# Tuning a minibinder against shikimate kinase

Our starting design is a 71-residue, three-helix minibinder aimed at shikimate kinase from Lactobacillaceae. Every structure here is computed, and each change in binding reflects a model's assessment of the interface rather than a measurement.

Target: MDAIIIGFMGSGKTTVTQLLAEKLNLKFVDLDSLIVEHIGQSISDFFKDNSEEKFREVETEVLKHSVSLDGILATGGGTPIYNVDVIKEMDLPVFLLDAKDETIQRRLSENEGRPLVDKHGLNGIIELKHERDIIYNELSDHTIFTDDKTPLEVADEIMNILSK

Starting binder: QPRRPLTPADEAFAKELKDEFLRRFDRDGPKHALETFSDLREKVKQWDADPESRDLVMRKLAELYERITRQ

Here is the predicted structure of the unmutated complex.
């Protein structure tokens, strides 16, 4: 495993990680896809019948196994919160994709067709982000601000850092 | 196998649950999100609808919870 990409929802982690892996001729490793393979069902179906505690146990197991794979790893926004020590022990470059509150609010409200939130939910989402930012900043070796940048520009910034 | 599409009644109830989750999320904060999710799951279980409608709406509620708390 060459690097880990973390960040809050709406940060573009999956898209950026995929582009970065393509530019480096490395595999794109999506932790969610590995979890789905492990549990044999979608994560939303898993939450239908199982506790969050049980999900976090599975997530940690799959995360530990992912270190032995080659590529660039993208995690879910909650993964770092429950796996601080595991990620530190990996001893890999950790990139945080971050954005201003206003950018996150805009991205989550303006997603045509299927917005996550509308007139309700934005305050709760921003509170969640602020709670998580403490851990994101503790774990990250590099922070990339995604405000007013394309996913390709963000991937190029990460690639330039890794080439040093 | 593909699941059937949600009916208009299924969509209306799913929207009601989403709106209630988001209001509570703003009011009570992220640390109470699991309690809200548990309450709304019980509301789906008690919903007077066919089992497939309850299953489809339960999946949409779980998807919302996952998107907010995991992502």

The binder's first helix lies along target residues 115–125. Its third helix runs past target Ser44, Phe47 and Lys48, and its tail hydrogen-bonds to the backbone of target Met9, Gly77 and Gly78.

Each mutant is compared with the reference, the best design so far. Substitutions are always in the binder, and target residues are marked as such.

## 1. Positions 70 and 71

Problem: Do lysine in place of Arg70 and arginine in place of Gln71 damage the interface?

Solution: Yes, predicted binding suffers badly. The pose shifts, and the tail loses its backbone hydrogen bonds to target Met9, Gly77 and Gly78. Lys70 only rests against target Asp32, where arginine made a salt bridge, and Arg71 grazes target Leu108.

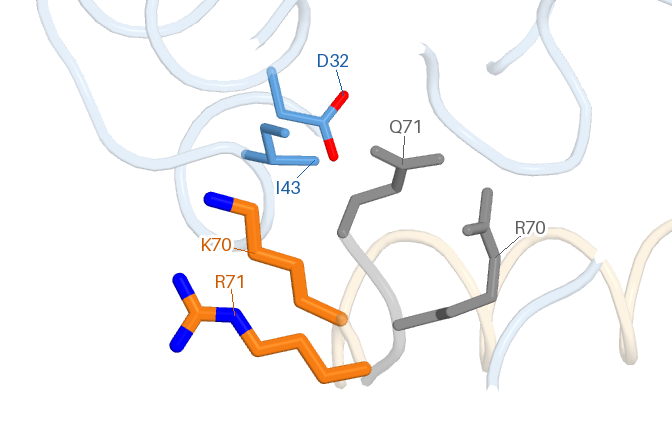
Lys70 and Arg71 near target Asp32 and Ile43, with the old binder overlaid on the new pose, old side chains gray, new ones orange and target residues blue. Here and below, any dashes link polar atoms that lie close in one sampled model; the text follows the consensus of the predictions, so the two can differ.

## 2. Positions 62 and 66

Problem: Is a mutant with proline in place of Ala62 and phenylalanine in place of Glu66 a downgrade?

Solution: Yes, a steep predicted downgrade, with no reliable placement on the target. Both original residues pack against target Phe47. Proline lacks the backbone NH that helices rely on and may distort this one, though phenylalanine could share the blame.

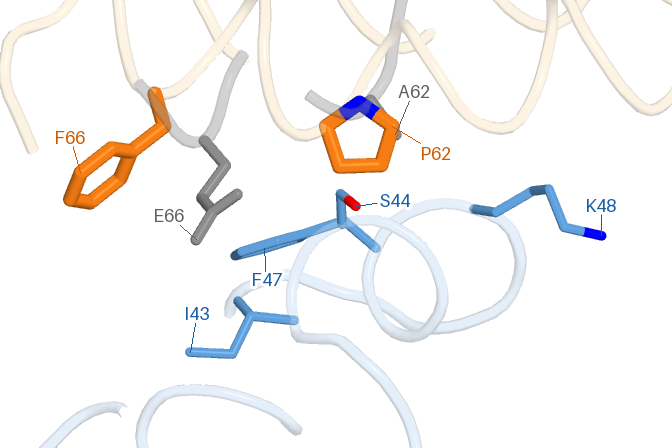
Pro62 and Phe66 overlaid on the reference pose, near target Ile43, Ser44, Phe47 and Lys48.

## 3. Positions 18 and 22

Problem: What's the verdict on arginine in place of Lys18 and tyrosine in place of Leu22?

Solution: Unfavorable, with much weaker predicted binding and no dependable pose. In the reference, Lys18 hydrogen-bonds to the backbone of target Pro115, while Leu22 nestles against target Val117, His120 and Gly121. An aromatic ring may fit that space poorly.

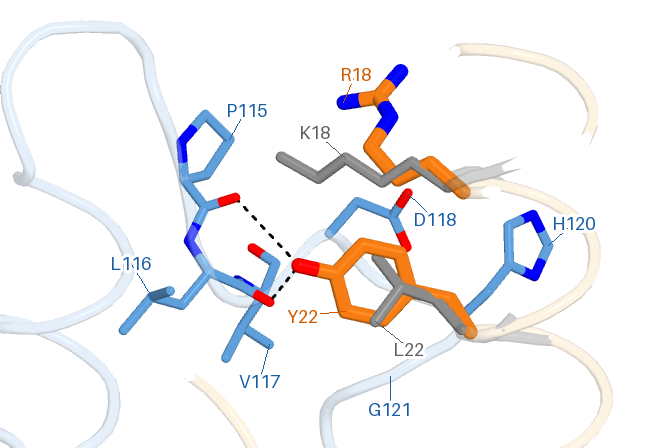
Arg18 and Tyr22 with target residues 115–118, His120 and Gly121.

## 4. Positions 26 and 30

Problem: Do leucine in place of Asp26 and tyrosine in place of Pro30 leave binding better or worse?

Solution: Far worse, by prediction, and the docking becomes uncertain. Asp26 hydrogen-bonds to the backbone of target Gly121, Asn123 and Gly124, which a leucine side chain cannot do. Tyrosine also adds bulk where Pro30 meets target Glu127 and Leu128.

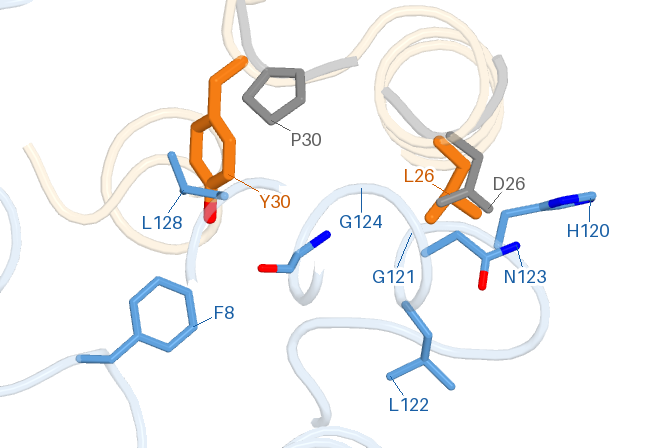
Leu26 and Tyr30 overlaid on the reference pose, near target residues 120–125 and Leu128.

## 5. Positions 58 and 67

Problem: Does putting leucine in place of both Met58 and Arg67 harm the interface?

Solution: Yes, binding likely suffers. Yet the leucines keep the old partners, target Lys48 and Leu116 respectively. Elsewhere, binder Arg41 moves its hydrogen bond from the backbone of target Lys48 to that of Phe47. These contacts don't explain the decline.

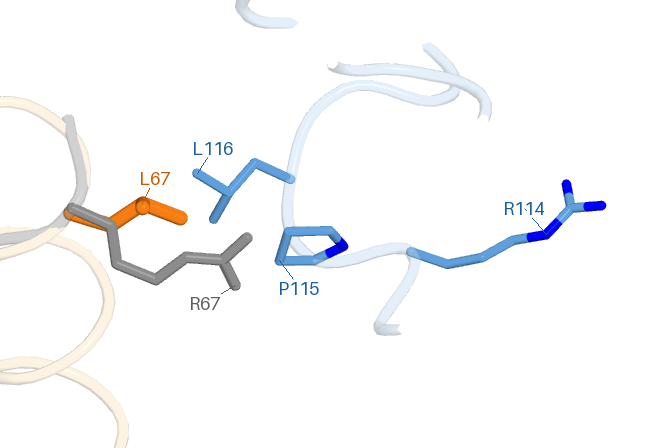
Leu67 beside target Arg114, Pro115 and Leu116.

## 6. Positions 25 and 70

Problem: Should methionine in place of Phe25, with valine in place of Arg70, count as a downgrade?

Solution: Yes, a large predicted one. The binder repositions, Met25 loses the ring's packing on target Gly124 and Ile125, and Val70 only brushes target Met9 and Asp32. With both sites disturbed, this mutant can't tell us which substitution is responsible.

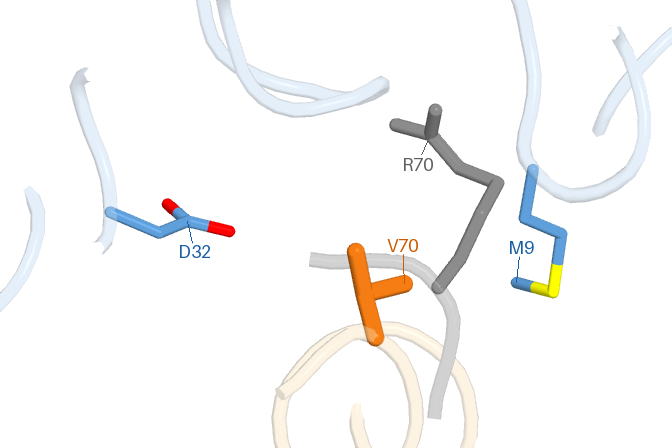
Val70 near target Met9 and Asp32, with the old binder overlaid on the new pose.

## 7. Positions 22 and 29

Problem: How do tyrosine in place of Leu22 and phenylalanine in place of Gly29 fare?

Solution: Poorly: predicted binding falls sharply, and no convincing pose emerges. Tyr22 recurs from mutant 3, adding to the suspicion that it fits badly beside target His120 and Gly121. Gly29 hardly reaches target Glu127, but its loop may need glycine's flexibility.

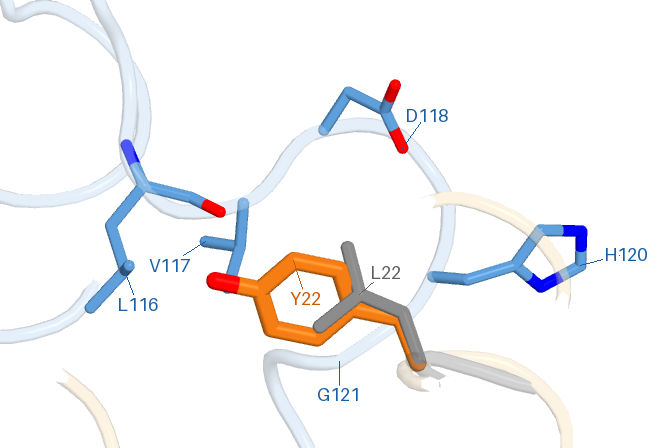
Tyr22 overlaid on the reference pose, near target Val117, His120 and Gly121.

## 8. Positions 23 and 30

Problem: Is binding better or worse with glutamate in place of Arg23 and alanine in place of Pro30?

Solution: Worse, the model predicts. Glu23 keeps the packing on target His120 and adds a hydrogen bond to it. Ala30 still touches target Leu128 but loses Glu127. That lost packing, or the charge reversal at 23, may outweigh the new bond.

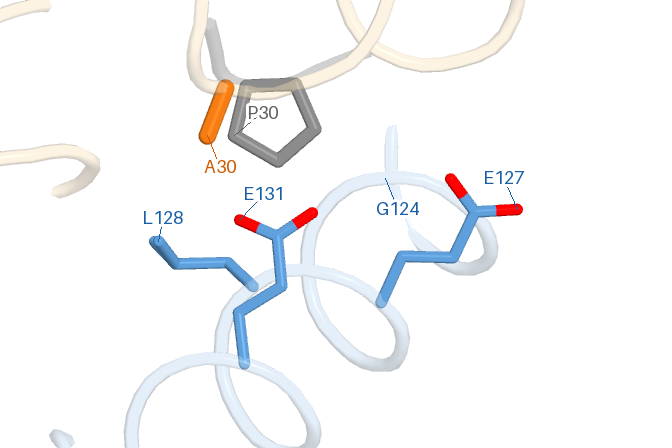
Ala30 with target Gly124, Glu127, Leu128 and Glu131.

## 9. Positions 23 and 26

Problem: Do lysine in place of Arg23 and glutamate in place of Asp26 hurt the interface?

Solution: Yes, binding likely suffers greatly, and the model can't place the binder with confidence. Both charges are conserved, so geometry is the likelier cause. Glutamate's extra carbon may push its carboxylate past the target backbone around Gly124 that aspartate engages.

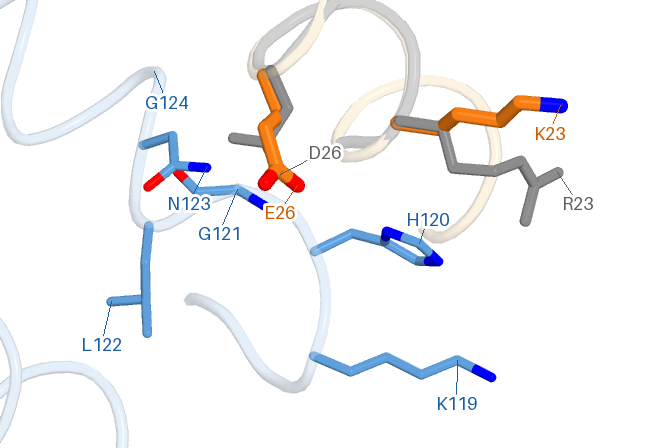
Lys23 and Glu26 overlaid on the reference pose, near target residues 119–124.

## 10. Positions 67 and 70

Problem: Is the mutant with leucine in place of Arg67 and valine in place of Arg70 a downgrade?

Solution: No, a predicted upgrade, and it becomes the reference. Val70 gives up the salt bridge to target Asp32 but packs on target Phe47 and Phe55, keeping the backbone bonds to target Gly77 and Gly78. Leu67 stays on target Leu116. Nonpolar side chains plausibly suit these greasy partners. Both substitutions appeared in losing mutants, so context matters.

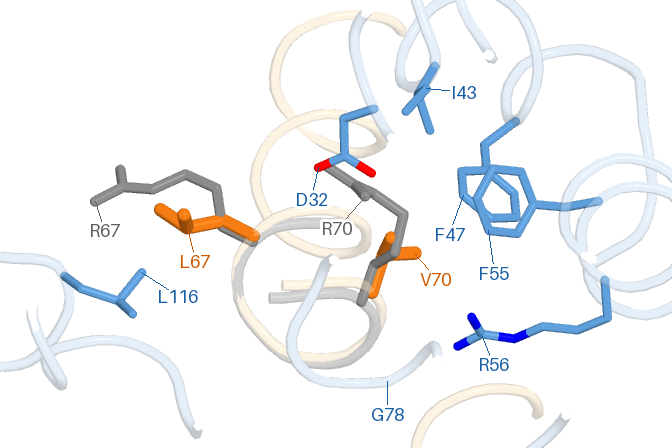
Leu67 and Val70 with target Asp32, Phe47, Phe55 and Leu116.

## 11. Positions 22 and 68

Problem: What's the call on isoleucine in place of Leu22 and arginine in place of Ile68?

Solution: Unfavorable: far weaker predicted binding, without a trustworthy pose. Isoleucine branches closer to the backbone than leucine and may sit awkwardly against target His120 and Gly121. Arginine, meanwhile, brings a charge where Ile68 packs on target Leu116.

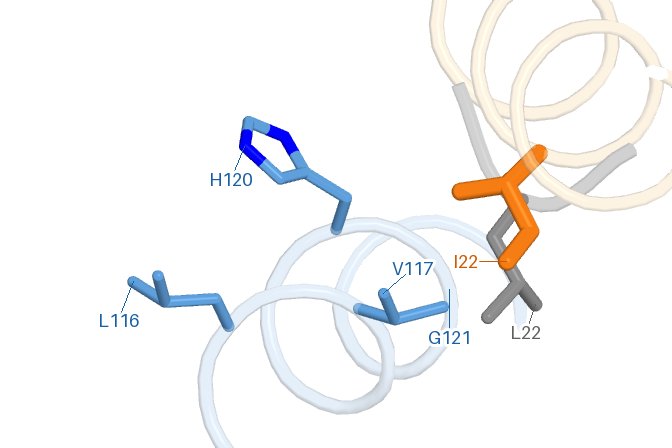
Ile22 with target Leu116, Val117, His120 and Gly121.

## 12. Positions 18 and 37

Problem: Do valine in place of Lys18 and tryptophan in place of Phe37 help or hurt?

Solution: They hurt predicted binding. Val18 loses the hydrogen bond to the backbone of target Pro115. Phe37 packs on target Phe47, whereas Trp37, in an altered pose, lies against target Gly121, Gly124 and Ile125. Its new contacts apparently don't repay the rearrangement.

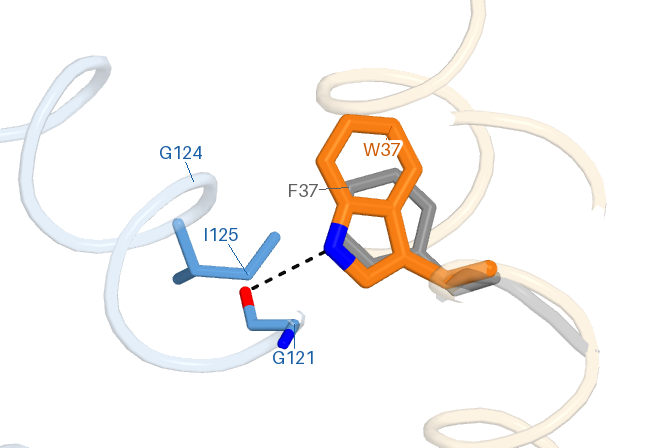
Trp37 against target Gly121, Gly124 and Ile125, with the old binder overlaid on the new pose.

## 13. Positions 25 and 59

Problem: Do leucine in place of Phe25 and glutamate in place of Arg59 damage the interface?

Solution: No, binding likely holds, and the reference stays. Leu25 still covers target Gly124 and Ile125, trading Leu128 for Gly121. Glu59 replaces a salt bridge to target Asp45 with a like-charge pairing, but removes the positive charge beside target Lys48. These effects may roughly cancel.

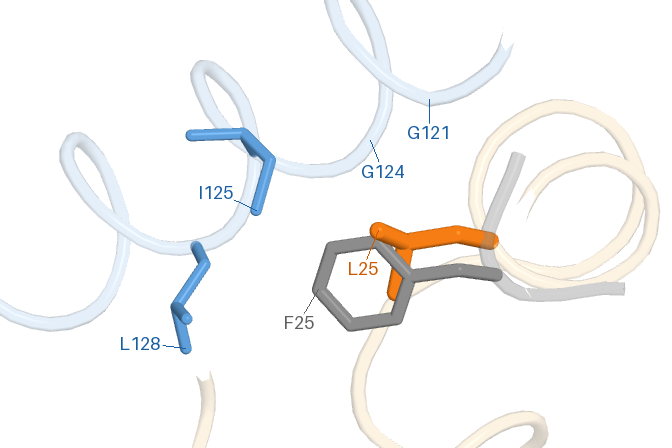
Leu25 with target Gly121, Gly124, Ile125 and Leu128.

## 14. Positions 58 and 59

Problem: Is leucine in place of Met58, with glutamine in place of Arg59, a step down?

Solution: No, it is a predicted step up, and both carry forward. Leu58 keeps the packing on target Lys48. Gln59 forgoes the salt bridge to target Asp45 and hydrogen-bonds to target Ser44 and Lys48. With opposite charges side by side on the target, a neutral amide plausibly fits because it repels neither.

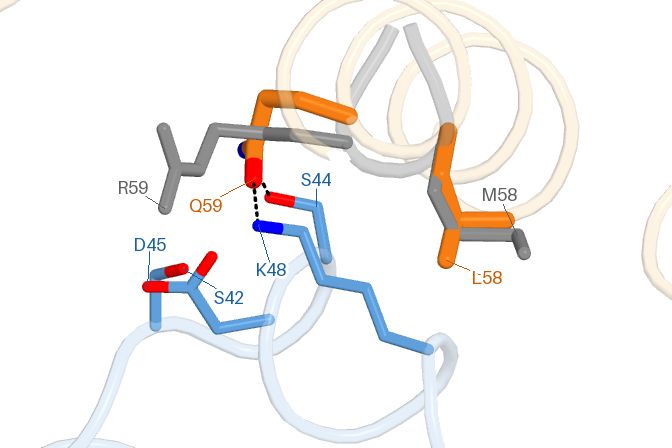
Leu58 and Gln59 with target Ser42, Ser44, Asp45 and Lys48.

## 15. Positions 22 and 30

Problem: What's the verdict on phenylalanine in place of Leu22 and isoleucine in place of Pro30?

Solution: Unfavorable, with much weaker binding expected. Phe22 loses target Val117, Ile30 loses target Glu127, and binder Arg23 and Asp26 slip off target His120. The ring may be prying the first helix away, although position 30 could also contribute.

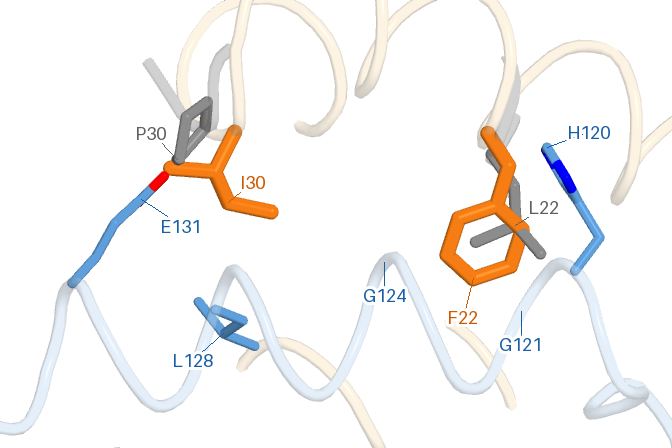
Phe22 and Ile30 near target His120, Gly121 and Leu128, with the old binder overlaid on the new pose.

## 16. Positions 23 and 36

Problem: Do lysine in place of Arg23 and serine in place of Thr36 leave binding better or worse?

Solution: Better, by prediction, so this becomes the reference. Lys23 packs on target His120 as arginine did, and position 36 has no lasting target contact before or after. Binder Leu34 gains target Leu128 and Leu67 gains target Met9, while other contacts lapse, so the cause is unclear. The result does point to Glu26 as the likelier problem in mutant 9.

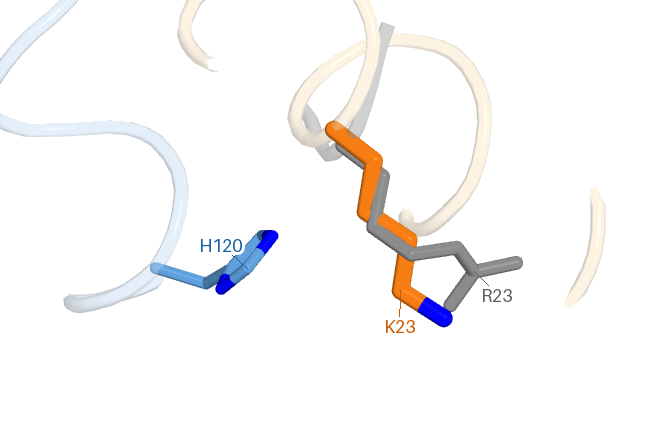
Lys23 beside target His120.

## 17. Positions 25 and 26

Problem: Do alanine in place of Phe25 and valine in place of Asp26 weaken the interface?

Solution: Yes, predicted binding drops steeply and the pose changes. Ala25 no longer covers target Gly124 and Ile125. Val26 cannot replace aspartate's hydrogen bond to the backbone of target Gly124, and ends up skimming target Lys48. The pair probably removes the first helix's anchor.

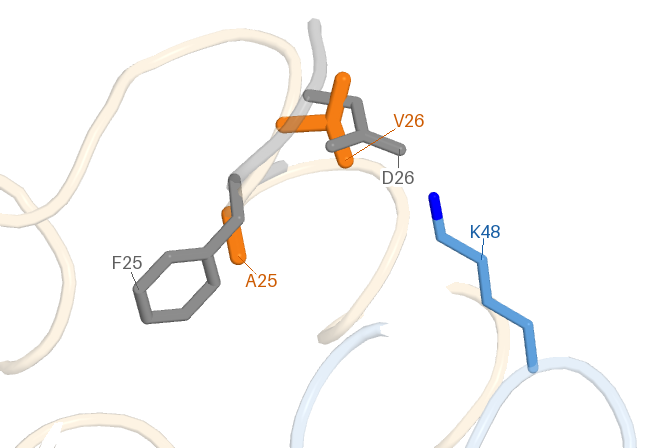
Ala25 and Val26 with target Lys48, the old binder overlaid on the new pose.

## What this target wants

The best design is mutant 16, which carries Lys23, Ser36, Leu58, Gln59, Leu67 and Val70. Its interface is modelled with confidence, and its predicted binding is far better than the starting design's.

Final binder: QPRRPLTPADEAFAKELKDEFLKRFDRDGPKHALESFSDLREKVKQWDADPESRDLVLQKLAELYELITVQ

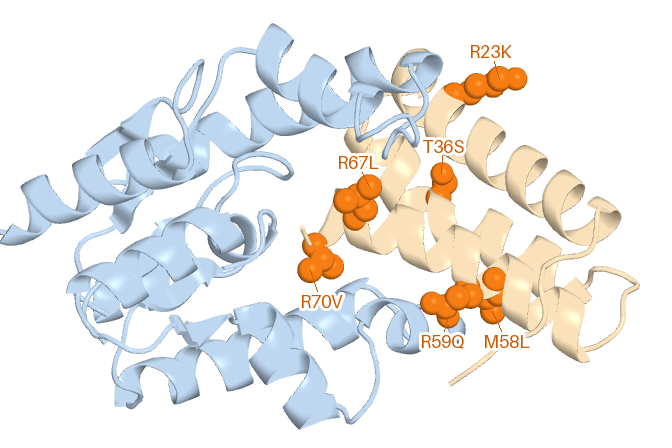
The final complex, with the target pale blue, the binder pale orange and side chains changed from the start as orange spheres.

At the binder's C-terminal end, the predictions favor nonpolar side chains: Leu67 and Ile68 near target Met9, Leu116 and Ile125, and Val70 against target Phe47 and Phe55. They also favor keeping the tail's backbone bonds to target Met9, Gly77 and Gly78. Beside target Lys48, they prefer Leu58 paired with neutral, polar Gln59.

In the first helix, they favor Leu22 against target Val117, Lys23 on target His120, phenylalanine or leucine at 25 over target Gly124 and Ile125, and a short aspartate at 26 to bond with the target backbone.

Every mutant that replaces Leu22, Asp26 or Pro30 fares worse, so those are best left alone. Proline within the third helix and arginine at 68 also look risky. Because substitutions always come in pairs here, each single-position preference remains an inference.